Client: The target is a bacterial acylphosphatase: MSTRRTHLQITGRVQGVFYRESARREALRLGLAGWVRNRPDGSVEAVAEGAPDALDAFVAWCRQGPTQAHVQDVRVQEESPQGEPGPFRVEHSS
The starting nanobody, numbered sequentially along its chain, is: ELQLVESGGGLVQAGGSLTVSCAASGFTVNKYYMGWSRQAPGKERELVAAISWIGVTRYADTVKGRFTISRDNAKNTLYLQMNSLKPEDTAMYYCAKLDVEGPGNNWYWGQGTQVTVSG

Modelled complex:
Amino acid sequence: MSTRRTHLQITGRVQGVFYRESARREALRLGLAGWVRNRPDGSVEAVAEGAPDALDAFVAWCRQGPTQAHVQDVRVQEESPQGEPGPFRVEHSS
Amino acid sequence: ELQLVESGGGLVQAGGSLTVSCAASGFTVNKYYMGWSRQAPGKERELVAAISWIGVTRYADTVKGRFTISRDNAKNTLYLQMNSLKPEDTAMYYCAKLDVEGPGNNWYWGQGTQVTVSG
Repeated sequence: MSTRRTHLQITGRVQGVFYRESARREALRLGLAGWVRNRPDGSVEAVAEGAPDALDAFVAWCRQGPTQAHVQDVRVQEESPQGEPGPFRVEHSS
Repeated sequence: ELQLVESGGGLVQAGGSLTVSCAASGFTVNKYYMGWSRQAPGKERELVAAISWIGVTRYADTVKGRFTISRDNAKNTLYLQMNSLKPEDTAMYYCAKLDVEGPGNNWYWGQGTQVTVSG
């Protein structure tokens, strides 16, 4: 099985709507490692590592978000795997 | 009362196989993110295998292809099958439960079972 790394930038009404906690739970469900955090500009940033099918499912979930979110865009970039140790976590804002 | 009791550790020759078990009580293993961590003396703890509540598994690169995590929900028991064992797999192996509620990654784990690989 190959491991991929996906970097996501998520814009819209995505802070203060339980987005990070919901994303962590979904990533754990899908067996992904990585992290999610709020950005000062109001966006959410995430990095996920794992199986290609799980990553595709996670990106699709991120485009929807939790029920109170209004996701306008999810920018997706593939990166070289970094060997994220897991489990998926919420990181502090930067 | 939550308890995790590991068993099945022992001495095994390099290239051999061993299964360790974790009997859980006080909670249902299939409702939580569960895993196996290991720690050798002087080394940092390493999460080597995990299984989500829907059964999706994940492995550290150091054990991928050699170790298999599984669970028996009727016995409320988590397993780690370890094949092609190497001396560097020598460690105390801990069953671990992740609390997925709340903001942090809070692990609960048992007292561990020793696996020693010689040769």

Consultant: All the structures and binding effects here come from computation, not measurement.

Client: How does p.Ser52Gly + p.Arg58Leu + p.Pro103Met affect the bound state?

Consultant: It is predicted to be greatly destabilised. In the starting binder's CDR2, Ser52 hydrogen-bonds to the backbone of target Arg29, while Arg58 lies against target Ala33 and bonds to the backbone of Glu84. Pro103 in CDR3 only grazes target Val90. The variant has no reliable placement, perhaps because both hydrogen-bonding side chains are gone. The starting design remains our reference.

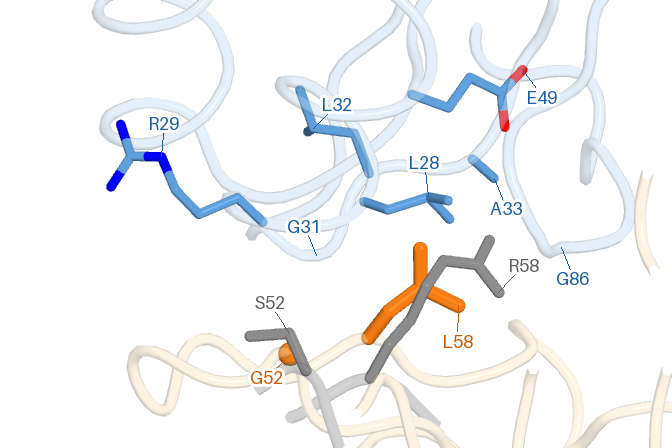
The swaps p.Ser52Gly + p.Arg58Leu near target Arg29, Ala33 and Glu49, with old side chains gray, new ones orange and target residues blue. Only one of the repeated predictions is pictured each time, with dashes for its possible hydrogen bonds; the description keeps to bonds found in a majority of the models.

Client: Imagine the reference with p.Val56Trp + p.Arg58Met + p.Asn105Asp. How would its affinity compare?

Consultant: Predicted affinity is far lower. Val56 in CDR2 normally rests on target Leu30 and Gly31, and Asn105 in CDR3 hydrogen-bonds to target Arg24 and touches Arg89. Tryptophan may be too bulky, and methionine cannot make Arg58's hydrogen bond, but no dependable pose emerges to separate these possibilities.

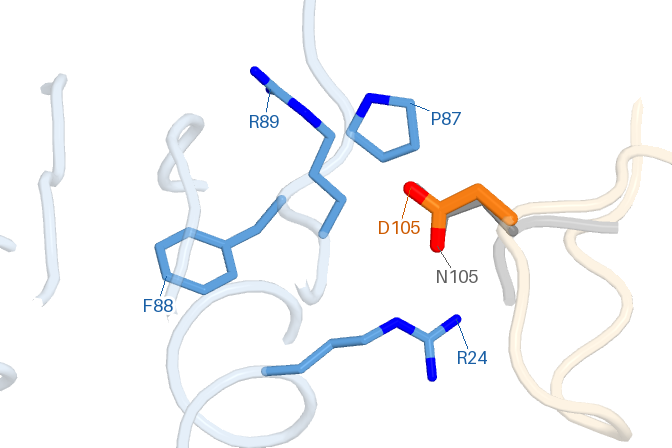
The swap p.Asn105Asp, laid onto the reference pose near target Arg24, Phe88 and Arg89.

Client: Is p.Pro103Leu predicted to bind more strongly?

Consultant: Yes, modelled binding is stronger. Where proline merely brushes target Val90, leucine settles against Arg20, Glu21 and Val90. Its longer, nonpolar side chain probably covers the valine and the carbon-rich stems of the two charged helix residues. This variant becomes the reference.

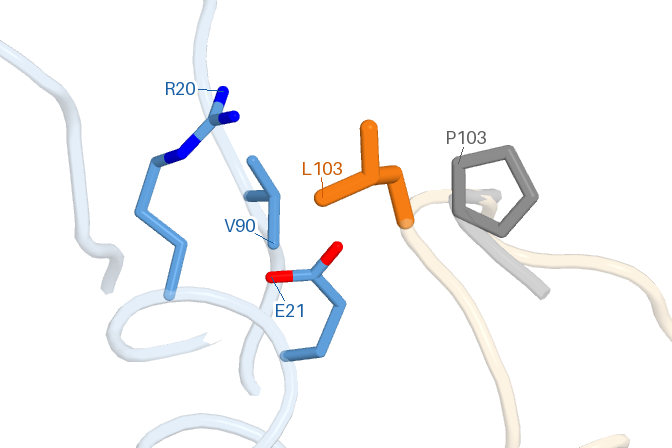
The swap p.Pro103Leu beside target Arg20, Glu21 and Val90.

Client: Is p.Arg58Asp + p.Asp99Lys + p.Val100Leu an improvement on that?

Consultant: No, it is predicted to be a large step backward. In the reference, CDR3's Asp99 and Val100 hydrogen-bond to target Arg24 through their backbones, and Val100 also touches target Leu28. The variant finds no convincing pose. Two charges are reversed, and an acidic Asp58 may sit poorly near target Glu84, but this round isolates no swap.

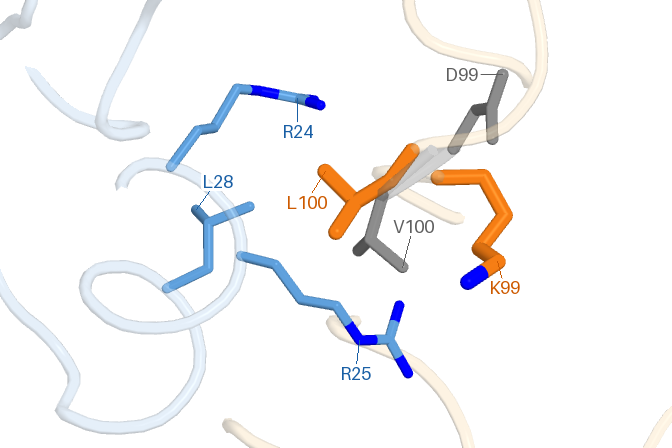
The swaps p.Asp99Lys + p.Val100Leu, laid onto the reference pose near target Arg24, Arg25 and Leu28.

Client: Does p.Trp53Asp + p.Gly104Ser hurt or help binding?

Consultant: It is predicted to help. Trp53 in CDR2 lies across target Arg25, Leu28 and Arg29, whereas Asp53 forms a salt bridge with Arg29, a plausible match for this arginine-rich helix. Ser104 keeps glycine's backbone bond to target Arg24.

CDR3 also readjusts. Asn105 gains a bond to the backbone of target Phe88, Val100 shifts its packing from target Leu28 to Arg24, and Asp99 and Glu101 lose their links to target Arg24 and Arg25, respectively. Either swap could drive the gain, and both join the reference.

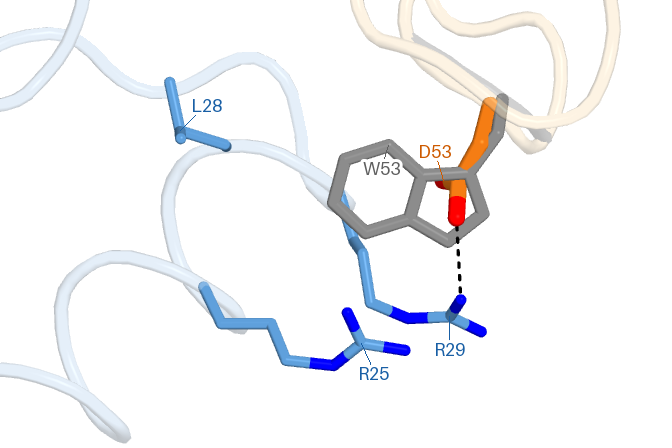
The swap p.Trp53Asp beside target Arg25, Leu28 and Arg29.

Client: Does p.Gly102Tyr + p.Leu103Ile + p.Trp107Met hold the target more tightly?

Consultant: Seemingly not; its predicted grip loosens sharply. These CDR3 positions supply Gly102's backbone bond to target Arg24, Leu103's contacts around target Val90, and Trp107's contact with target Pro87. With all three changed, the binder cannot be placed reliably. Tyrosine may crowd a turn suited to glycine, though the other swaps could matter as much.

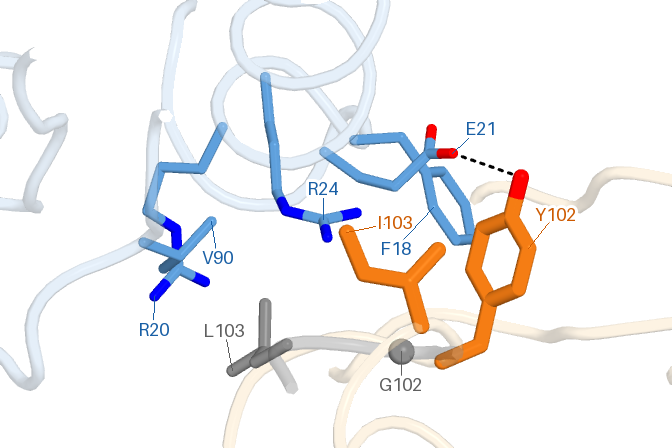
The swaps p.Gly102Tyr + p.Leu103Ile near target Arg20, Glu21, Arg24 and Val90.

Client: What does p.Val56Phe + p.Trp107Phe do to the bound state?

Consultant: It strongly destabilises the modelled complex. Val56 ordinarily touches target Leu30, and Trp107 target Pro87. Now the binder docks differently, with Phe56 against target Arg13, Val17 and Gln68, and Phe107 lacking a stable partner. Enlarging one nonpolar group while shrinking another seems to spoil the original fit.

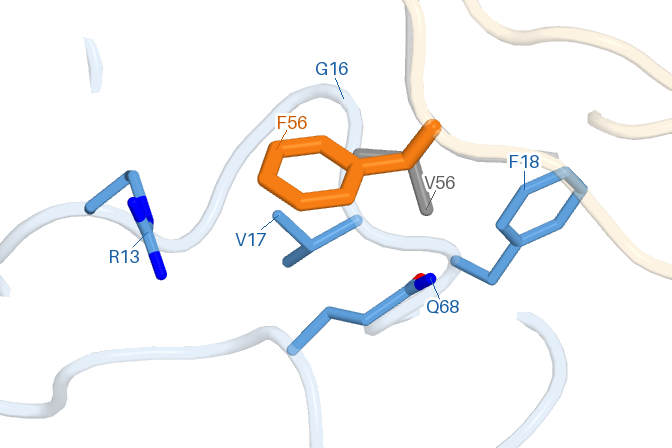
The swap p.Val56Phe near target Arg13, Val17 and Gln68, with the reference laid onto the variant's pose.

Client: How would affinity compare with p.Tyr33Gly + p.Ile54Gln?

Consultant: It is expected to be much lower. Tyr33 in CDR1 spans target Leu28 and Pro87, linking a helix and a loop, while Ile54 in CDR2 leans on target Arg29. Glycine removes the ring and glutamine makes a nonpolar position polar, which may be why no credible pose remains.

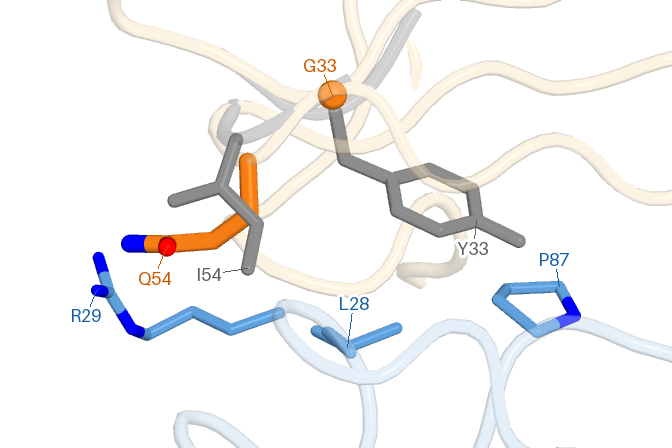
The swaps p.Tyr33Gly + p.Ile54Gln, laid onto the reference pose near target Leu28, Arg29 and Pro87.

Client: Does p.Arg58Met + p.Leu98Ile + p.Ser104Val bind more strongly?

Consultant: No, predicted binding is far weaker. Leu98 in CDR3 normally shares target Leu28 and Pro87 with Tyr33. Isoleucine and valine branch close to the backbone, which could disturb that packing and Ser104's bond to target Arg24, while methionine forfeits the bond to target Glu84. The variant's placement is too uncertain to say which matters.

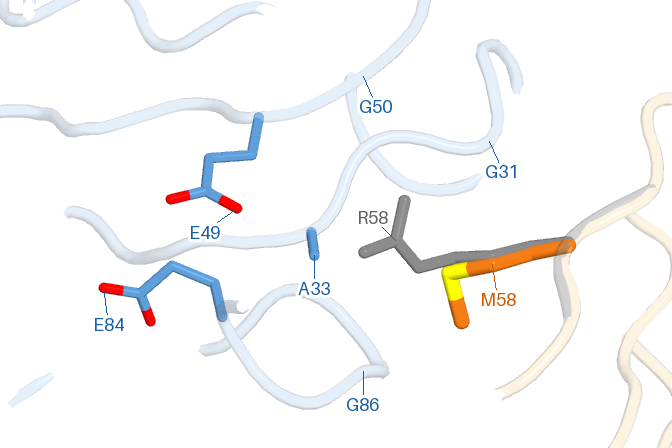
The swap p.Arg58Met, laid onto the reference pose near target Ala33, Glu49 and Glu84.

Client: Would p.Ser52Asn + p.Asp53Val improve on the reference?

Consultant: No, the prediction is a step backward. The salt bridge to target Arg29 disappears and the binder slides. Asn52 bonds to the backbone of target Leu30 instead of Arg29, while Val53 touches both and makes a backbone-to-backbone bond with Arg29. Binder Tyr33 leaves target Leu28 and Pro87 for Arg29 and Gly31. The new contacts apparently fail to repay those lost.

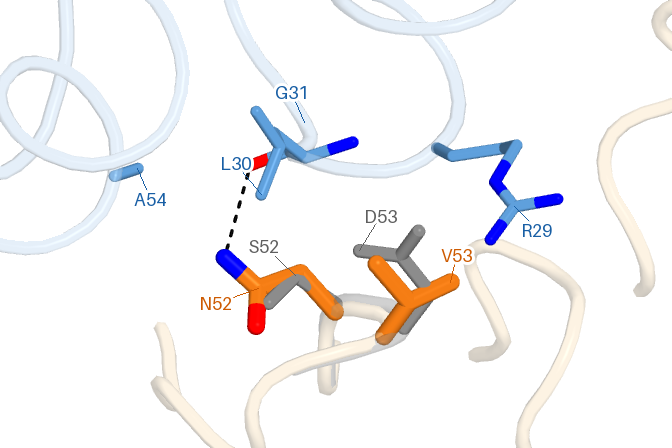
The swaps p.Ser52Asn + p.Asp53Val near target Arg29, Leu30 and Gly31, with the reference laid onto the variant's pose.

Client: Say whether p.Val56Thr + p.Gly102Gln helps or hurts.

Consultant: It hurts predicted binding badly, leaving no trustworthy pose. Threonine resembles valine in shape but would bring a hydroxyl to the contact with target Leu30. Glutamine may restrict the turn that presents Gly102's backbone to target Arg24. Either could be responsible.

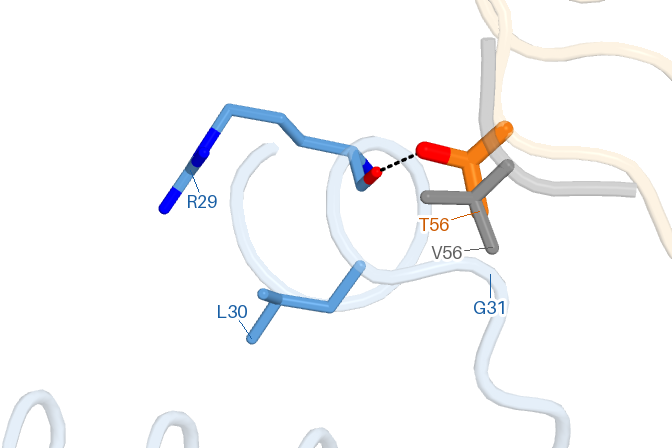
The swap p.Val56Thr near target Arg29, Leu30 and Gly31.

Client: Is the grip tighter with p.Tyr33Trp + p.Glu101Asp?

Consultant: Seemingly not; it is computed to be much looser. Trp33 keeps target Leu28 and Pro87, reaches Gly31 and bonds to Leu28's backbone. Asp101 forms a salt bridge with target Arg25 where Glu101 has no lasting contact, and binder Arg58 pairs with target Glu49. However, binder Ser52 and Ile54 both lose target Arg29. The larger ring may lever that part of CDR2 away, outweighing the gains.

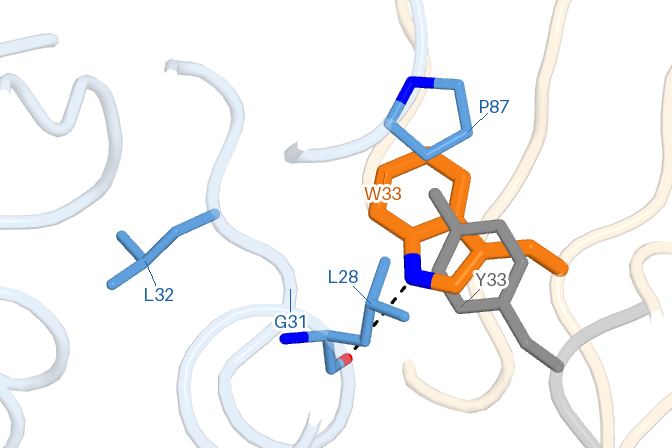
The swap p.Tyr33Trp beside target Leu28, Gly31 and Pro87.

Client: How would you characterise the impact of p.Asp53Glu + p.Gly102Ala?

Consultant: The predicted bound state is heavily destabilised. Glu53 still touches target Arg29 but loses the salt bridge, suggesting that length matters as well as charge. Ala102 keeps the backbone bond to target Arg24, yet neighbouring Leu103 loses target Arg20 and Val90. Binder residues 99 to 101 regain polar links to target Arg24 and Arg25, apparently without compensating.

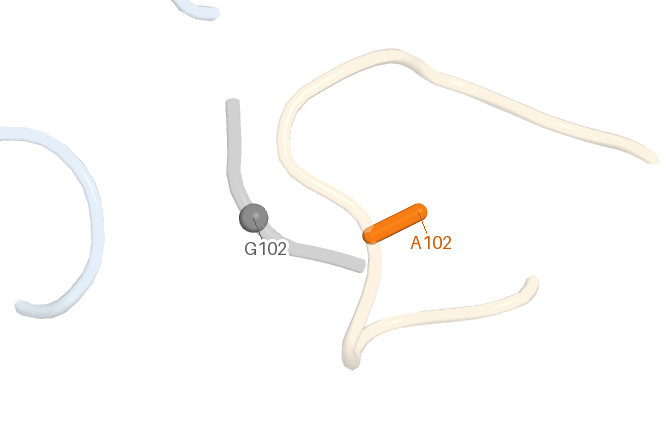
The swap p.Gly102Ala, with the reference laid onto the variant's pose and no target residue close enough to draw.

Client: Suppose the only difference is p.Ser52Ala. How does affinity compare?

Consultant: Predicted affinity is lower than the reference's. Without the hydroxyl, the hydrogen bond to target Arg29's backbone is gone, and alanine only skims Leu28 and Arg29. Binder Val56 also loses target Leu30, so serine probably helps seat the surrounding loop.

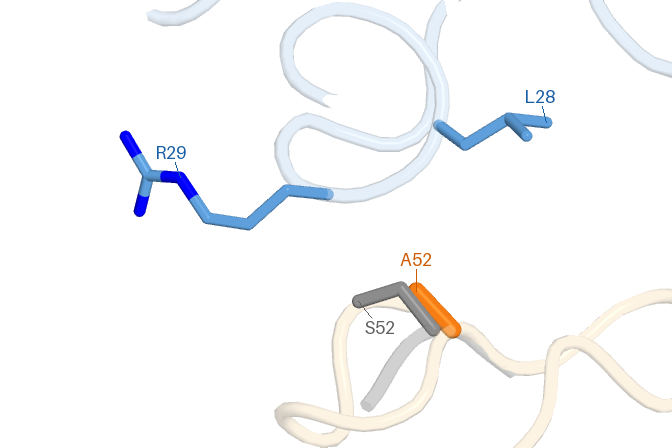
The swap p.Ser52Ala beside target Leu28 and Arg29.

Client: Is p.Tyr33Phe + p.Arg58His expected to bind more strongly?

Consultant: No, it is expected to bind far more weakly, with no well-defined pose. Phenylalanine retains a ring for target Leu28 and Pro87 but drops the hydroxyl, and histidine may be too short to reach target Glu84's backbone. Their effects cannot be separated here.

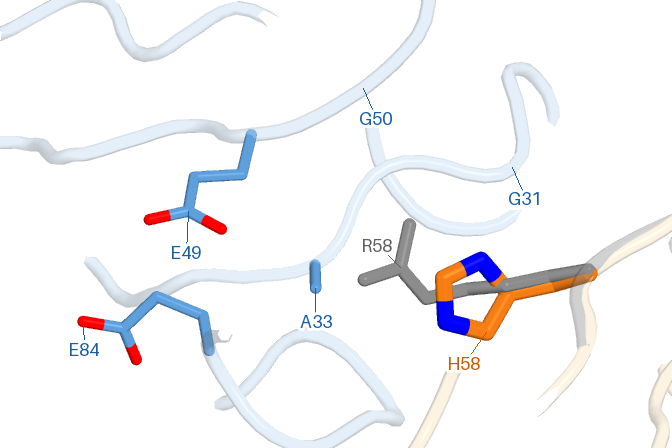
The swap p.Arg58His, laid onto the reference pose near target Ala33, Glu49 and Glu84.

Client: Is p.Leu98Gly an improvement?

Consultant: No, it is a major predicted setback. Leucine nestles against target Leu28 and Pro87; glycine makes no lasting contact, and the binder adopts another pose. As the only swap in this round, it suggests that Leu98 is a hydrophobic anchor, though glycine's flexibility may also unsettle CDR3.

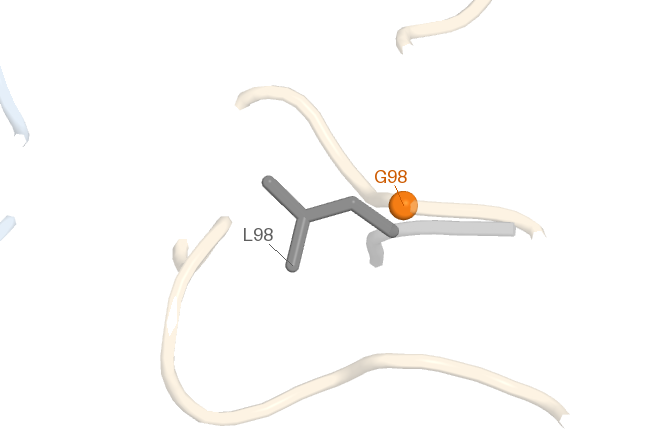
The swap p.Leu98Gly, with the reference laid onto the variant's pose and no target residue near enough to show.

Client: Does p.Ser104Pro help or hurt?

Consultant: It greatly hurts modelled binding. Serine's backbone bond to target Arg24 is lost, proline finds no steady partner, and binder Leu103 lets go of target Arg20. Binder Val100 trades packing against Arg24 for a backbone bond. Since glycine and serine both make the bond at position 104, proline's ring probably forces an unsuitable loop shape.

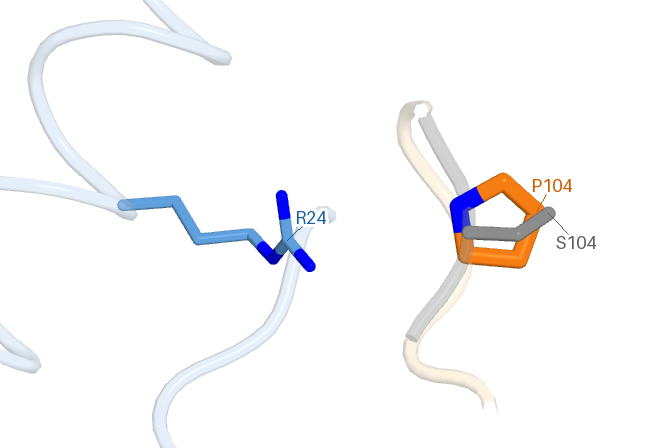
The swap p.Ser104Pro near target Arg24.

Client: Does p.Asn30Ser + p.Val100Leu + p.Asn106Lys hold on more tightly?

Consultant: Seemingly yes; its predicted grip tightens. Leu100 keeps valine's contact with target Arg24 and extends to Leu28. Binder positions 30 in CDR1 and 106 in CDR3 have no stable target contact before or after. The added packing is the likeliest explanation, though the other swaps may act indirectly. It also suggests that Leu100's earlier poor showing stems from the accompanying charge reversals. All three swaps are kept.

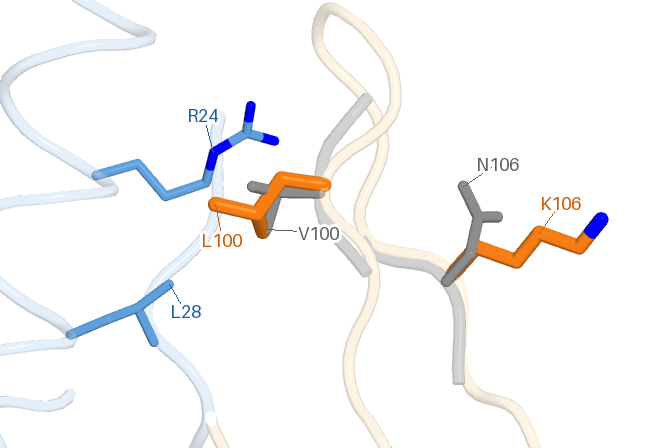
The swaps p.Val100Leu + p.Asn106Lys, shown with target Arg24 and Leu28.

Client: Which design is best overall?

Consultant: The one carrying p.Asn30Ser + p.Trp53Asp + p.Val100Leu + p.Pro103Leu + p.Gly104Ser + p.Asn106Lys. It is predicted to be far better than the start, with moderate confidence in its interface.

Its sequence is: ELQLVESGGGLVQAGGSLTVSCAASGFTVSKYYMGWSRQAPGKERELVAAISDIGVTRYADTVKGRFTISRDNAKNTLYLQMNSLKPEDTAMYYCAKLDLEGLSNKWYWGQGTQVTVSG

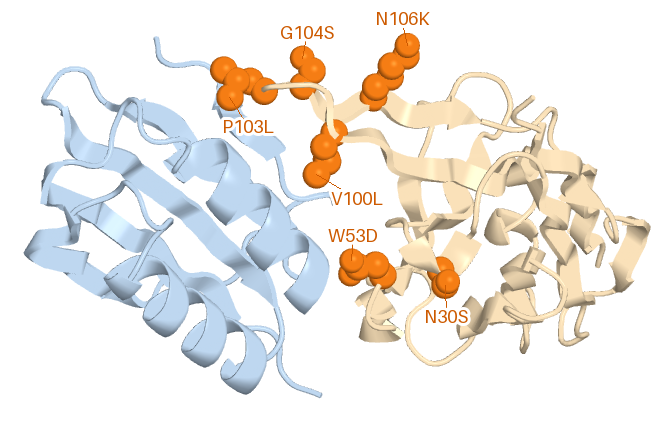
The whole final complex, with the target pale blue, the binder pale orange and side chains that differ from the start as orange spheres.

Client: What does this target want from a binder?

Consultant: The predictions favor nonpolar cover for target Leu28 and Pro87, supplied by binder Tyr33 and Leu98 and flanked by Leu100 and Trp107. They also favor leucine at 103, reaching target Arg20, Glu21 and Val90, the only gain traced to a single swap.

Around target Arg29, they favor a small hydrogen-bonding serine at binder position 52 and a short acidic aspartate at 53, with nonpolar Ile54 and Val56 alongside. Target Arg24 is held by the backbone of binder residues 102 to 104 and by Asn105, so glycine at 102 and a small residue other than proline at 104 look safest. Binder Arg58, which bonds to target Glu84's backbone, seems worth keeping: every replacement fares much worse, although always alongside other swaps.

The predictions argue against stripping out Leu98, removing Ser52's hydroxyl or stiffening position 104, and more tentatively against extra bulk at 33, 56 or 102. New contacts, even salt bridges, appear to be a poor trade when the binder loses its hold on target Arg29 or its Leu103 packing.